Engineer: The target is a DNA primase from an unclassified Candidatus Hydrogenedentes bacterium: MIAPKKRRPNGRHQNRLTSNSLPQRVLNVKTSLPAILFYVEELPGMVLRRESGWHDGGLCPFHDDQHAGSFKINLDTGAFRCFSCGAAGGDIIAFYRLRYCTDFMTALSDLEGRAGIWR

The starting design is a 68-residue minibinder: DPEEFAALVRQLSEALNELREKGLSPAAEERFDEMGDRAYDAFPARDPRLRREAIAELRRALRELRRQ

Predicted structure:
Amino acid sequence: MIAPKKRRPNGRHQNRLTSNSLPQRVLNVKTSLPAILFYVEELPGMVLRRESGWHDGGLCPFHDDQHAGSFKINLDTGAFRCFSCGAAGGDIIAFYRLRYCTDFMTALSDLEGRAGIWR
Amino acid sequence: DPEEFAALVRQLSEALNELREKGLSPAAEERFDEMGDRAYDAFPARDPRLRREAIAELRRALRELRRQ
């Protein structure tokens, strides 16, 4: 006689990378689309010289910048700052929002698409 | 204070770009990268001491570059 298997609690074992909480979705985007890969694609004038830390981002995309040097990005965190115009943010999602004038949920969805993440 | 830091960032970037055209050793690149990392991390802090340290770091980097 084989007893039926006990049913596991459905909601407590839910681990769906594509449809989970906002913090999980943010983590998945940053894991699947590291800042270095994002910025190499987004900043065509950037000449990659290191693999971590703060890096020159080339011409700032947020003002009419004529000379590189004032726009910096962090290859580990995705943070960015232009010391000329003051544009700044803490990660690639913040960069995307400012660059393309979108809200957070739109930016997250768009970046999930770039990263190949499905819900 | 923010204007001084911005001017230092620009001056350092310009000086580094010019020196790179003539050749900059990997060891020197690493040194200036590390000075920048410390300064750019520290400058946004609310603590004025950290901001002053960031400014001092960039001034030190510029002095080192200008000895070339």

How does it sit?

Analyst: All structures and outcomes here are computed, and none is measured. On the binder's first helix, Phe5, Ala6 and Val9 pack against target Phe83, Ser13 hydrogen-bonds to Gly69 and Lys72, and Arg20 lies against the like-charged Arg49. On its second, Asp33 and Asp37 form salt bridges with target Arg50, Asp37 and Asp41 hydrogen-bond to Trp54, and Tyr40 rests on Trp54, Lys72 and Phe83.

Engineer: Would arginine 10 to tyrosine with tyrosine 40 to histidine mature affinity?

Analyst: No, predicted affinity erodes sharply, and no reliable pose emerges. Arg10 only grazes target Ser70, whereas Tyr40 is central. A smaller, more polar histidine may cover the target's aromatic rings poorly, but either edit could be responsible.

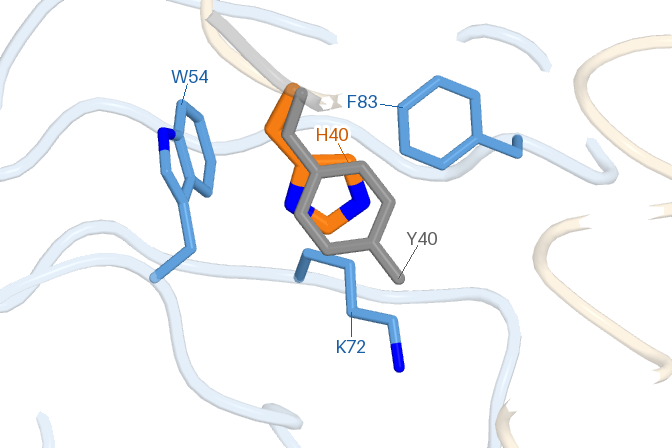
Tyrosine 40 to histidine, overlaid on the earlier pose near Trp54, Lys72 and Phe83, with the old side chain gray, the new orange and target residues blue. Each close-up shows one of several predicted models, with close polar atoms joined by dashes; a bond that most other predictions lack is treated as absent in the text.

Engineer: Is alanine 6 to tryptophan with aspartate 33 to glutamate bad news?

Analyst: Yes, very bad for predicted binding. The mutant has no dependable pose. Tryptophan may crowd target Phe83 where alanine fits, and glutamate may misplace the charge facing Arg50.

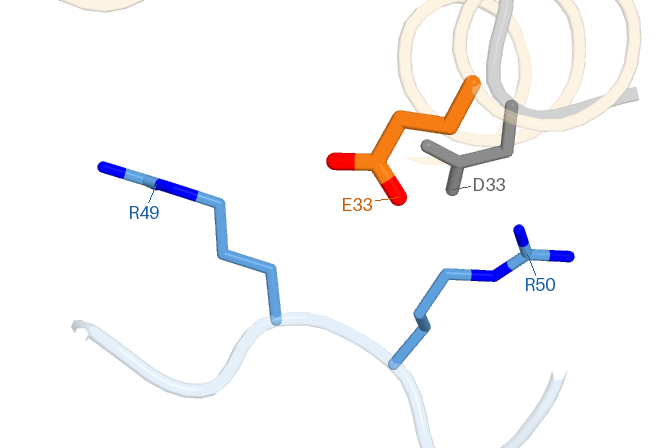
Aspartate 33 to glutamate, overlaid on the earlier pose near target Arg49 and Arg50.

Engineer: Should aspartate 33 to histidine with tyrosine 40 to methionine leave binding intact, or change it?

Analyst: Change it, much for the worse in the prediction. Met40 keeps tyrosine's partners, but His33 loses the salt bridge to target Arg50, and Ser13 leaves Gly69. Binder Glu30 now pairs with Arg50 and Val9 touches Lys72, apparently without compensating.

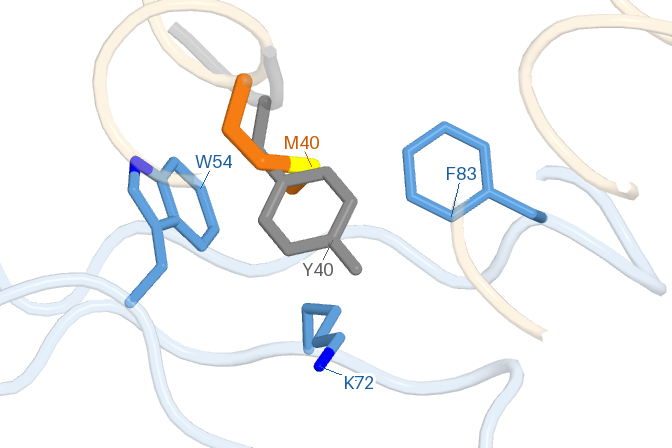
Tyrosine 40 to methionine beside target Trp54, Lys72 and Phe83.

Engineer: What happens to affinity with alanine 6 to arginine and aspartate 37 to methionine?

Analyst: Predicted affinity falls steeply, leaving the pose uncertain. Methionine cannot reproduce Asp37's salt bridge to target Arg50 or its hydrogen bond to the Trp54 backbone, and arginine brings bulk and charge to Phe83.

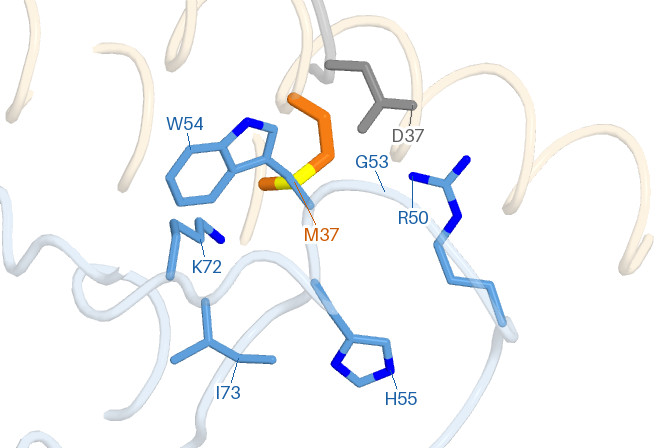
Aspartate 37 to methionine, overlaid on the earlier pose near target Arg50, Gly53 and Trp54.

Engineer: Does alanine 6 to glutamate with aspartate 37 to phenylalanine compromise binding?

Analyst: Yes, severely, by prediction, with no trustworthy pose. Phenylalanine removes the same polar links, while glutamate puts charge against target Phe83. Both could hurt.

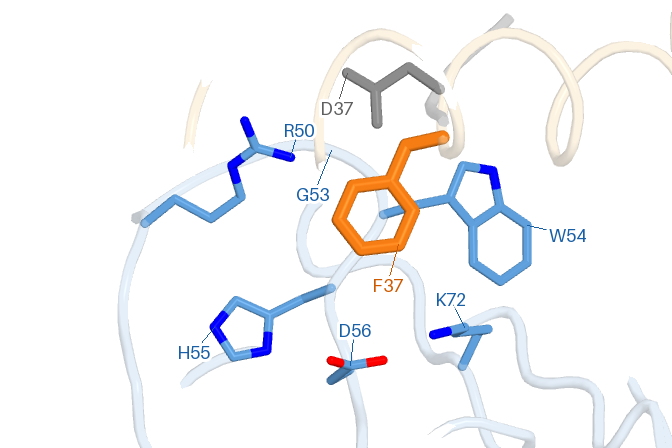
Aspartate 37 to phenylalanine near target Arg50, Gly53 and Trp54.

Engineer: Would alanine 6 to arginine with valine 9 to lysine mature affinity?

Analyst: No, computed affinity erodes badly, and the binder finds no settled position. Two small nonpolar contacts with target Phe83 become long cations, probably unwelcome with the target's Lys72 and Arg81 nearby.

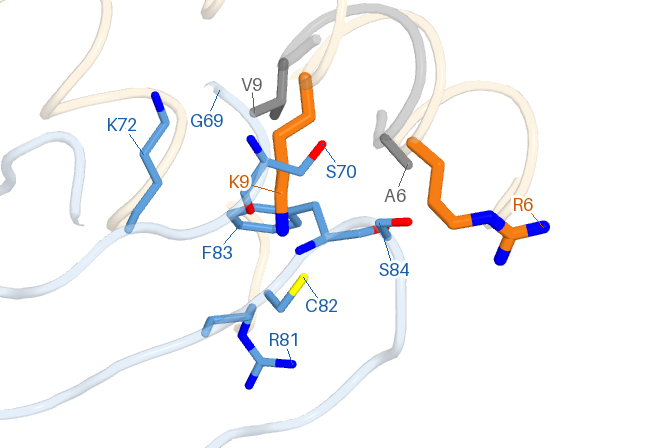
Valine 9 to lysine and alanine 6 to arginine, overlaid on the earlier pose near target Lys72, Arg81 and Phe83.

Engineer: Is phenylalanine 43 to tryptophan bad news?

Analyst: No, it is good news for predicted binding. Phe43, on the second helix, hardly reaches target Phe83, while Trp43 packs against it. The larger ring plausibly buries more nonpolar surface. This mutant becomes the best design so far.

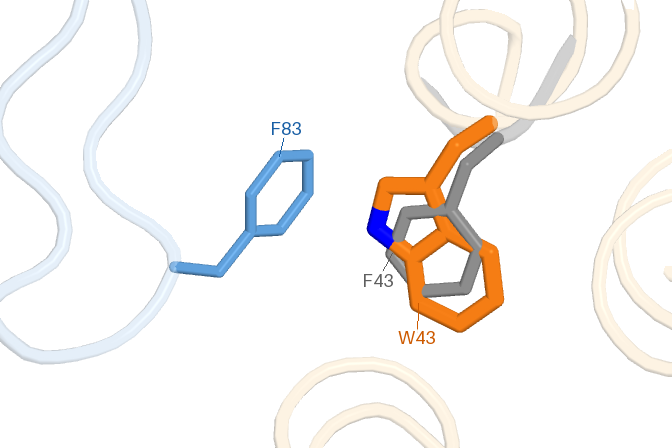
Phenylalanine 43 to tryptophan beside target Phe83.

Engineer: Should aspartate 41 to tryptophan preserve binding, or change it?

Analyst: Change it, greatly for the worse in the model, with no credible pose. This edit alone replaces a hydrogen-bond acceptor for target Trp54 with a bulky ring, which may not fit.

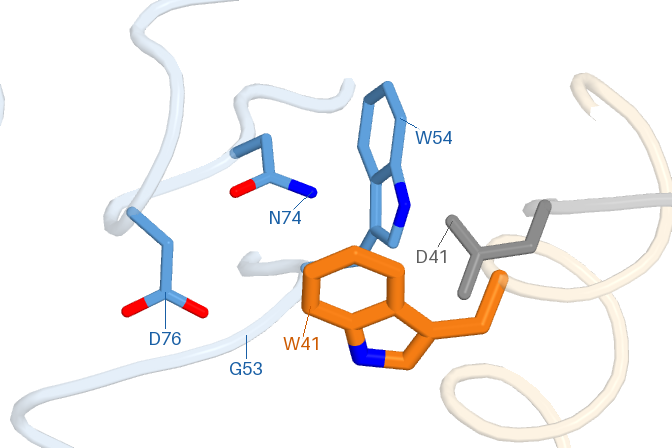
Aspartate 41 to tryptophan near target Trp54 and Asn74.

Engineer: What happens with glutamate 29 to arginine and tyrosine 40 to valine?

Analyst: Expected affinity falls heavily, and the pose is unresolved. Valine is probably too short to span target Trp54, Lys72 and Phe83. Glu29 has no lasting contact, though reversing its charge near a basic surface could also matter.

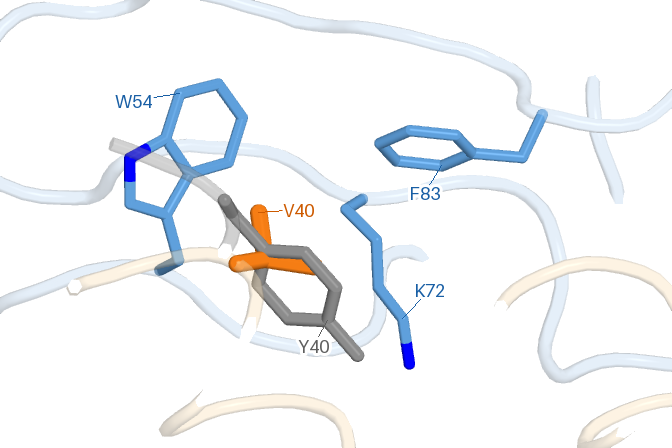
Tyrosine 40 to valine near target Trp54, Lys72 and Phe83.

Engineer: Does alanine 6 to glutamate with aspartate 37 to alanine compromise binding?

Analyst: Yes, the predicted loss is large, again without a reliable pose. Even a small replacement for Asp37 fares badly here, which suggests its links to target Arg50 and Trp54 matter, but Glu6 beside Phe83 could be the cause.

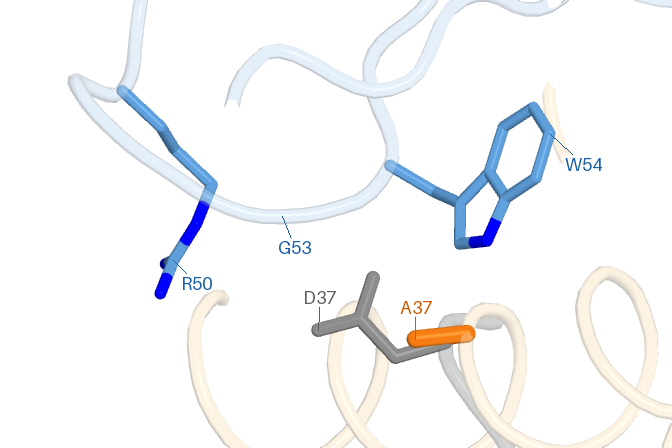
Aspartate 37 to alanine near target Arg50, Gly53 and Trp54.

Engineer: Would serine 13 to histidine with tyrosine 40 to methionine mature affinity?

Analyst: No, modelled affinity erodes drastically, and no firm pose remains. Histidine's rigid ring may disturb serine's hydrogen bonds to target Gly69 and Lys72, while methionine gives up the central aromatic ring.

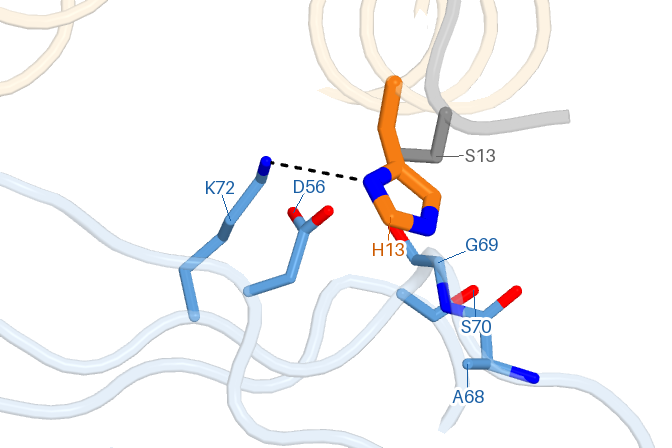
Serine 13 to histidine near target Asp56, Gly69 and Lys72.

Engineer: Is glutamate 29 to glutamine with aspartate 41 to glutamate bad news?

Analyst: Neither good nor bad, as predicted binding is about the same. Gln29 stays off the interface. Glu41 keeps the hydrogen bond to target Trp54 and adds packing there, and binder Glu30 pairs with Arg50. A longer acid seems tolerated, but neither edit is kept.

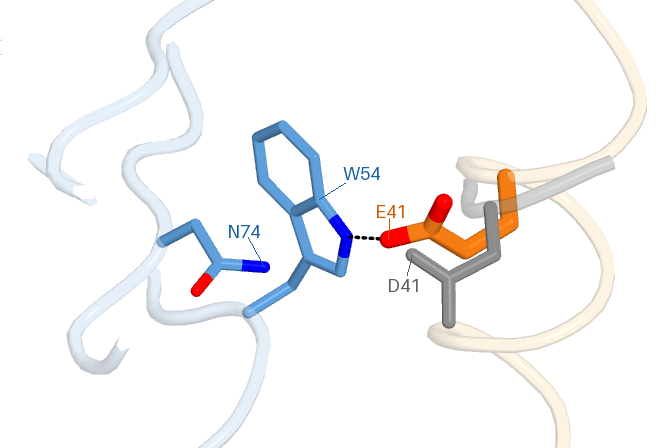
Aspartate 41 to glutamate beside target Trp54 and Asn74.

Engineer: Should aspartate 33 to glutamate with aspartate 41 to glutamine leave binding intact, or change it?

Analyst: Change it, far for the worse by prediction. Glu33 touches target Arg50 without a salt bridge, while Gln41 hydrogen-bonds to Trp54 and now Asn74. Losing both that bridge and the charge at 41 may outweigh the new bond.

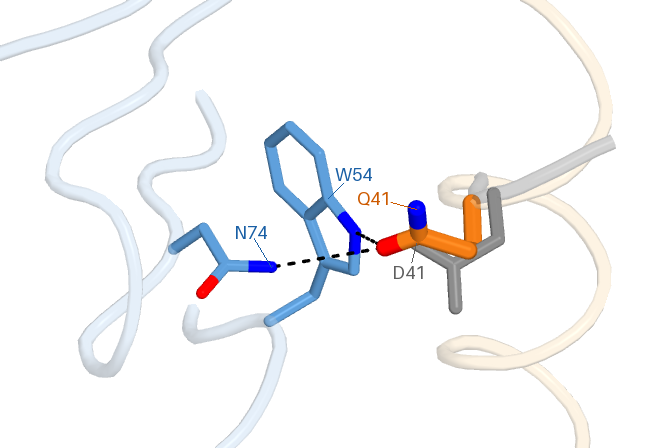
Aspartate 41 to glutamine beside target Trp54 and Asn74.

Engineer: What happens with serine 13 to glutamine and aspartate 33 to glutamine?

Analyst: Predicted affinity rises. Gln13 gives up the backbone hydrogen bond to target Gly69 but still packs there, keeps its bond to Lys72 and reaches Asp56. Gln33 rests on Arg50 while binder Glu30 takes over the salt bridge, so Asp33 is replaceable. Neither edit can be credited alone, and both enter the best design so far.

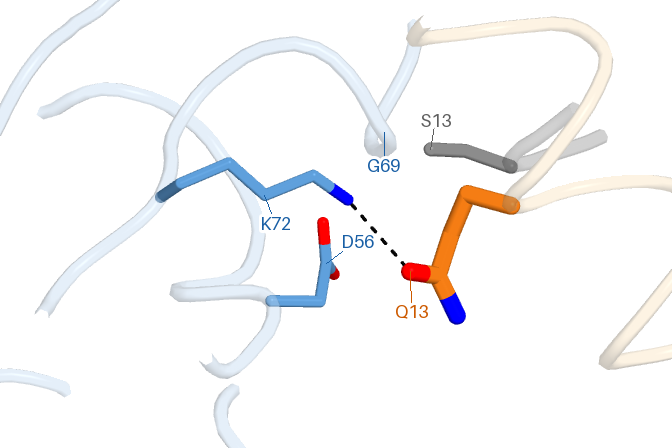
Serine 13 to glutamine beside target Asp56, Gly69 and Lys72.

Engineer: Does proline 2 to alanine with binder arginine 49 to alanine compromise binding?

Analyst: No, predicted binding roughly matches the best design so far. These positions, on the first and third helices, make no persistent target contact before or after. Neither edit is kept.

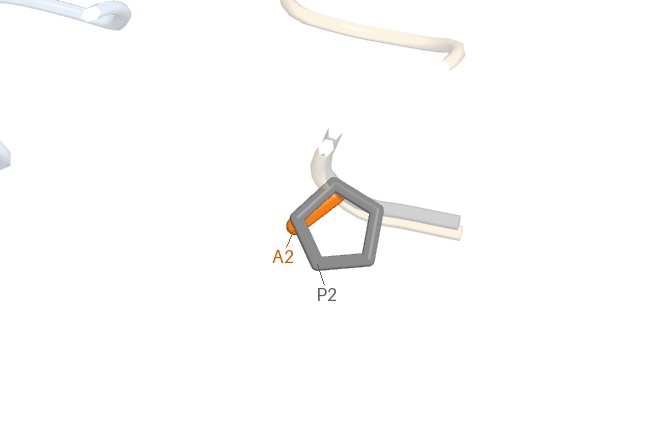
Proline 2 to alanine, with no target residue close enough to draw.

Engineer: Would phenylalanine 5 to isoleucine with aspartate 37 to asparagine mature affinity?

Analyst: No, predicted affinity erodes. Ile5 still touches target Phe83, and Asn37 keeps its Trp54 contacts but loses the Arg50 salt bridge. Gln33 gains hydrogen bonds to both Arg50 and Trp54, and Trp43 replaces Pro44 against target Arg81. The missing charge is a plausible cause, though the smaller Ile5 may contribute.

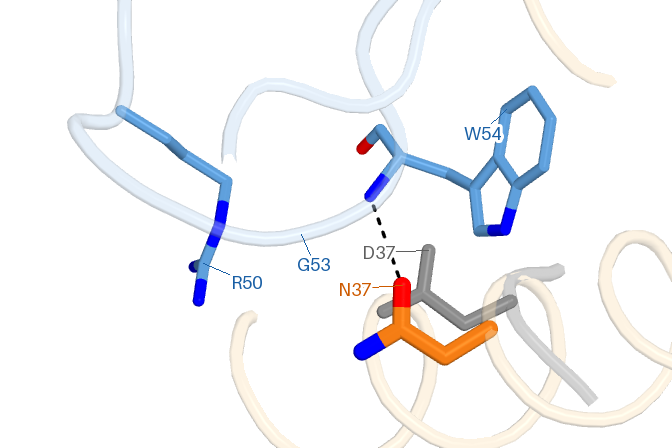
Aspartate 37 to asparagine beside target Arg50, Gly53 and Trp54.

Engineer: Is methionine 35 to arginine with proline 44 to leucine bad news?

Analyst: No, it is good news for predicted binding, and both edits are kept. Position 35 makes no sustained contact either way. Pro44, ending the second helix, touches only target Arg81, whereas Leu44 also reaches Trp54 and Phe83. That packing likely helps, although no mutant isolates it and binder Arg46 now sits near the like-charged Arg81.

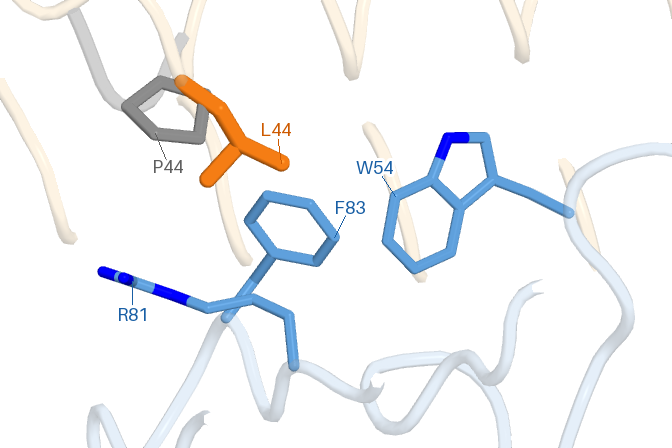
Proline 44 to leucine beside target Trp54, Arg81 and Phe83.

Engineer: Which design is best overall?

Analyst: This one, carrying Gln13, Gln33, Arg35, Trp43 and Leu44. It has a confidently modelled interface and far better predicted binding than the start: DPEEFAALVRQLQEALNELREKGLSPAAEERFQERGDRAYDAWLARDPRLRREAIAELRRALRELRRQ

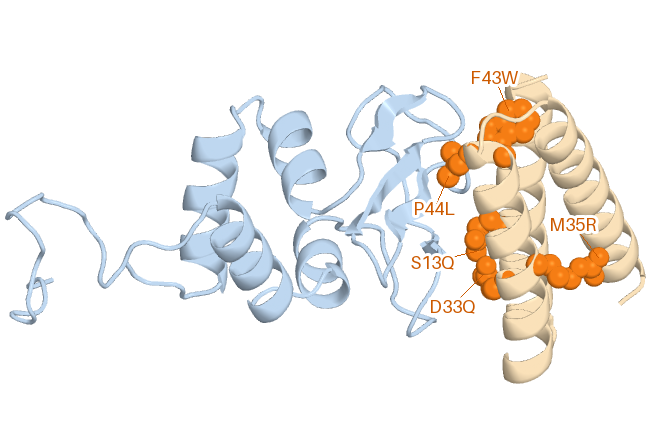
The final complex, with the target pale blue, the binder pale orange and the side chains changed from the start as orange spheres.

Engineer: What does this target want from a binder?

Analyst: The predictions favor nonpolar cover for target Phe83 and Trp54: small Ala6 and Val9, aromatic Phe5, Tyr40 and Trp43, and Leu44. Around that core they favor Asp37 linking target Arg50 to the Trp54 backbone, another acid facing Arg50, here Glu30 with Gln33 nearby, an acid at 41 for Trp54, and Gln13 reaching Asp56 and Lys72.

They disfavor tryptophan at 41. Charge or bulk at 6, lysine at 9, and replacing Asp37 or Tyr40 also look best avoided, though that evidence comes only from paired edits.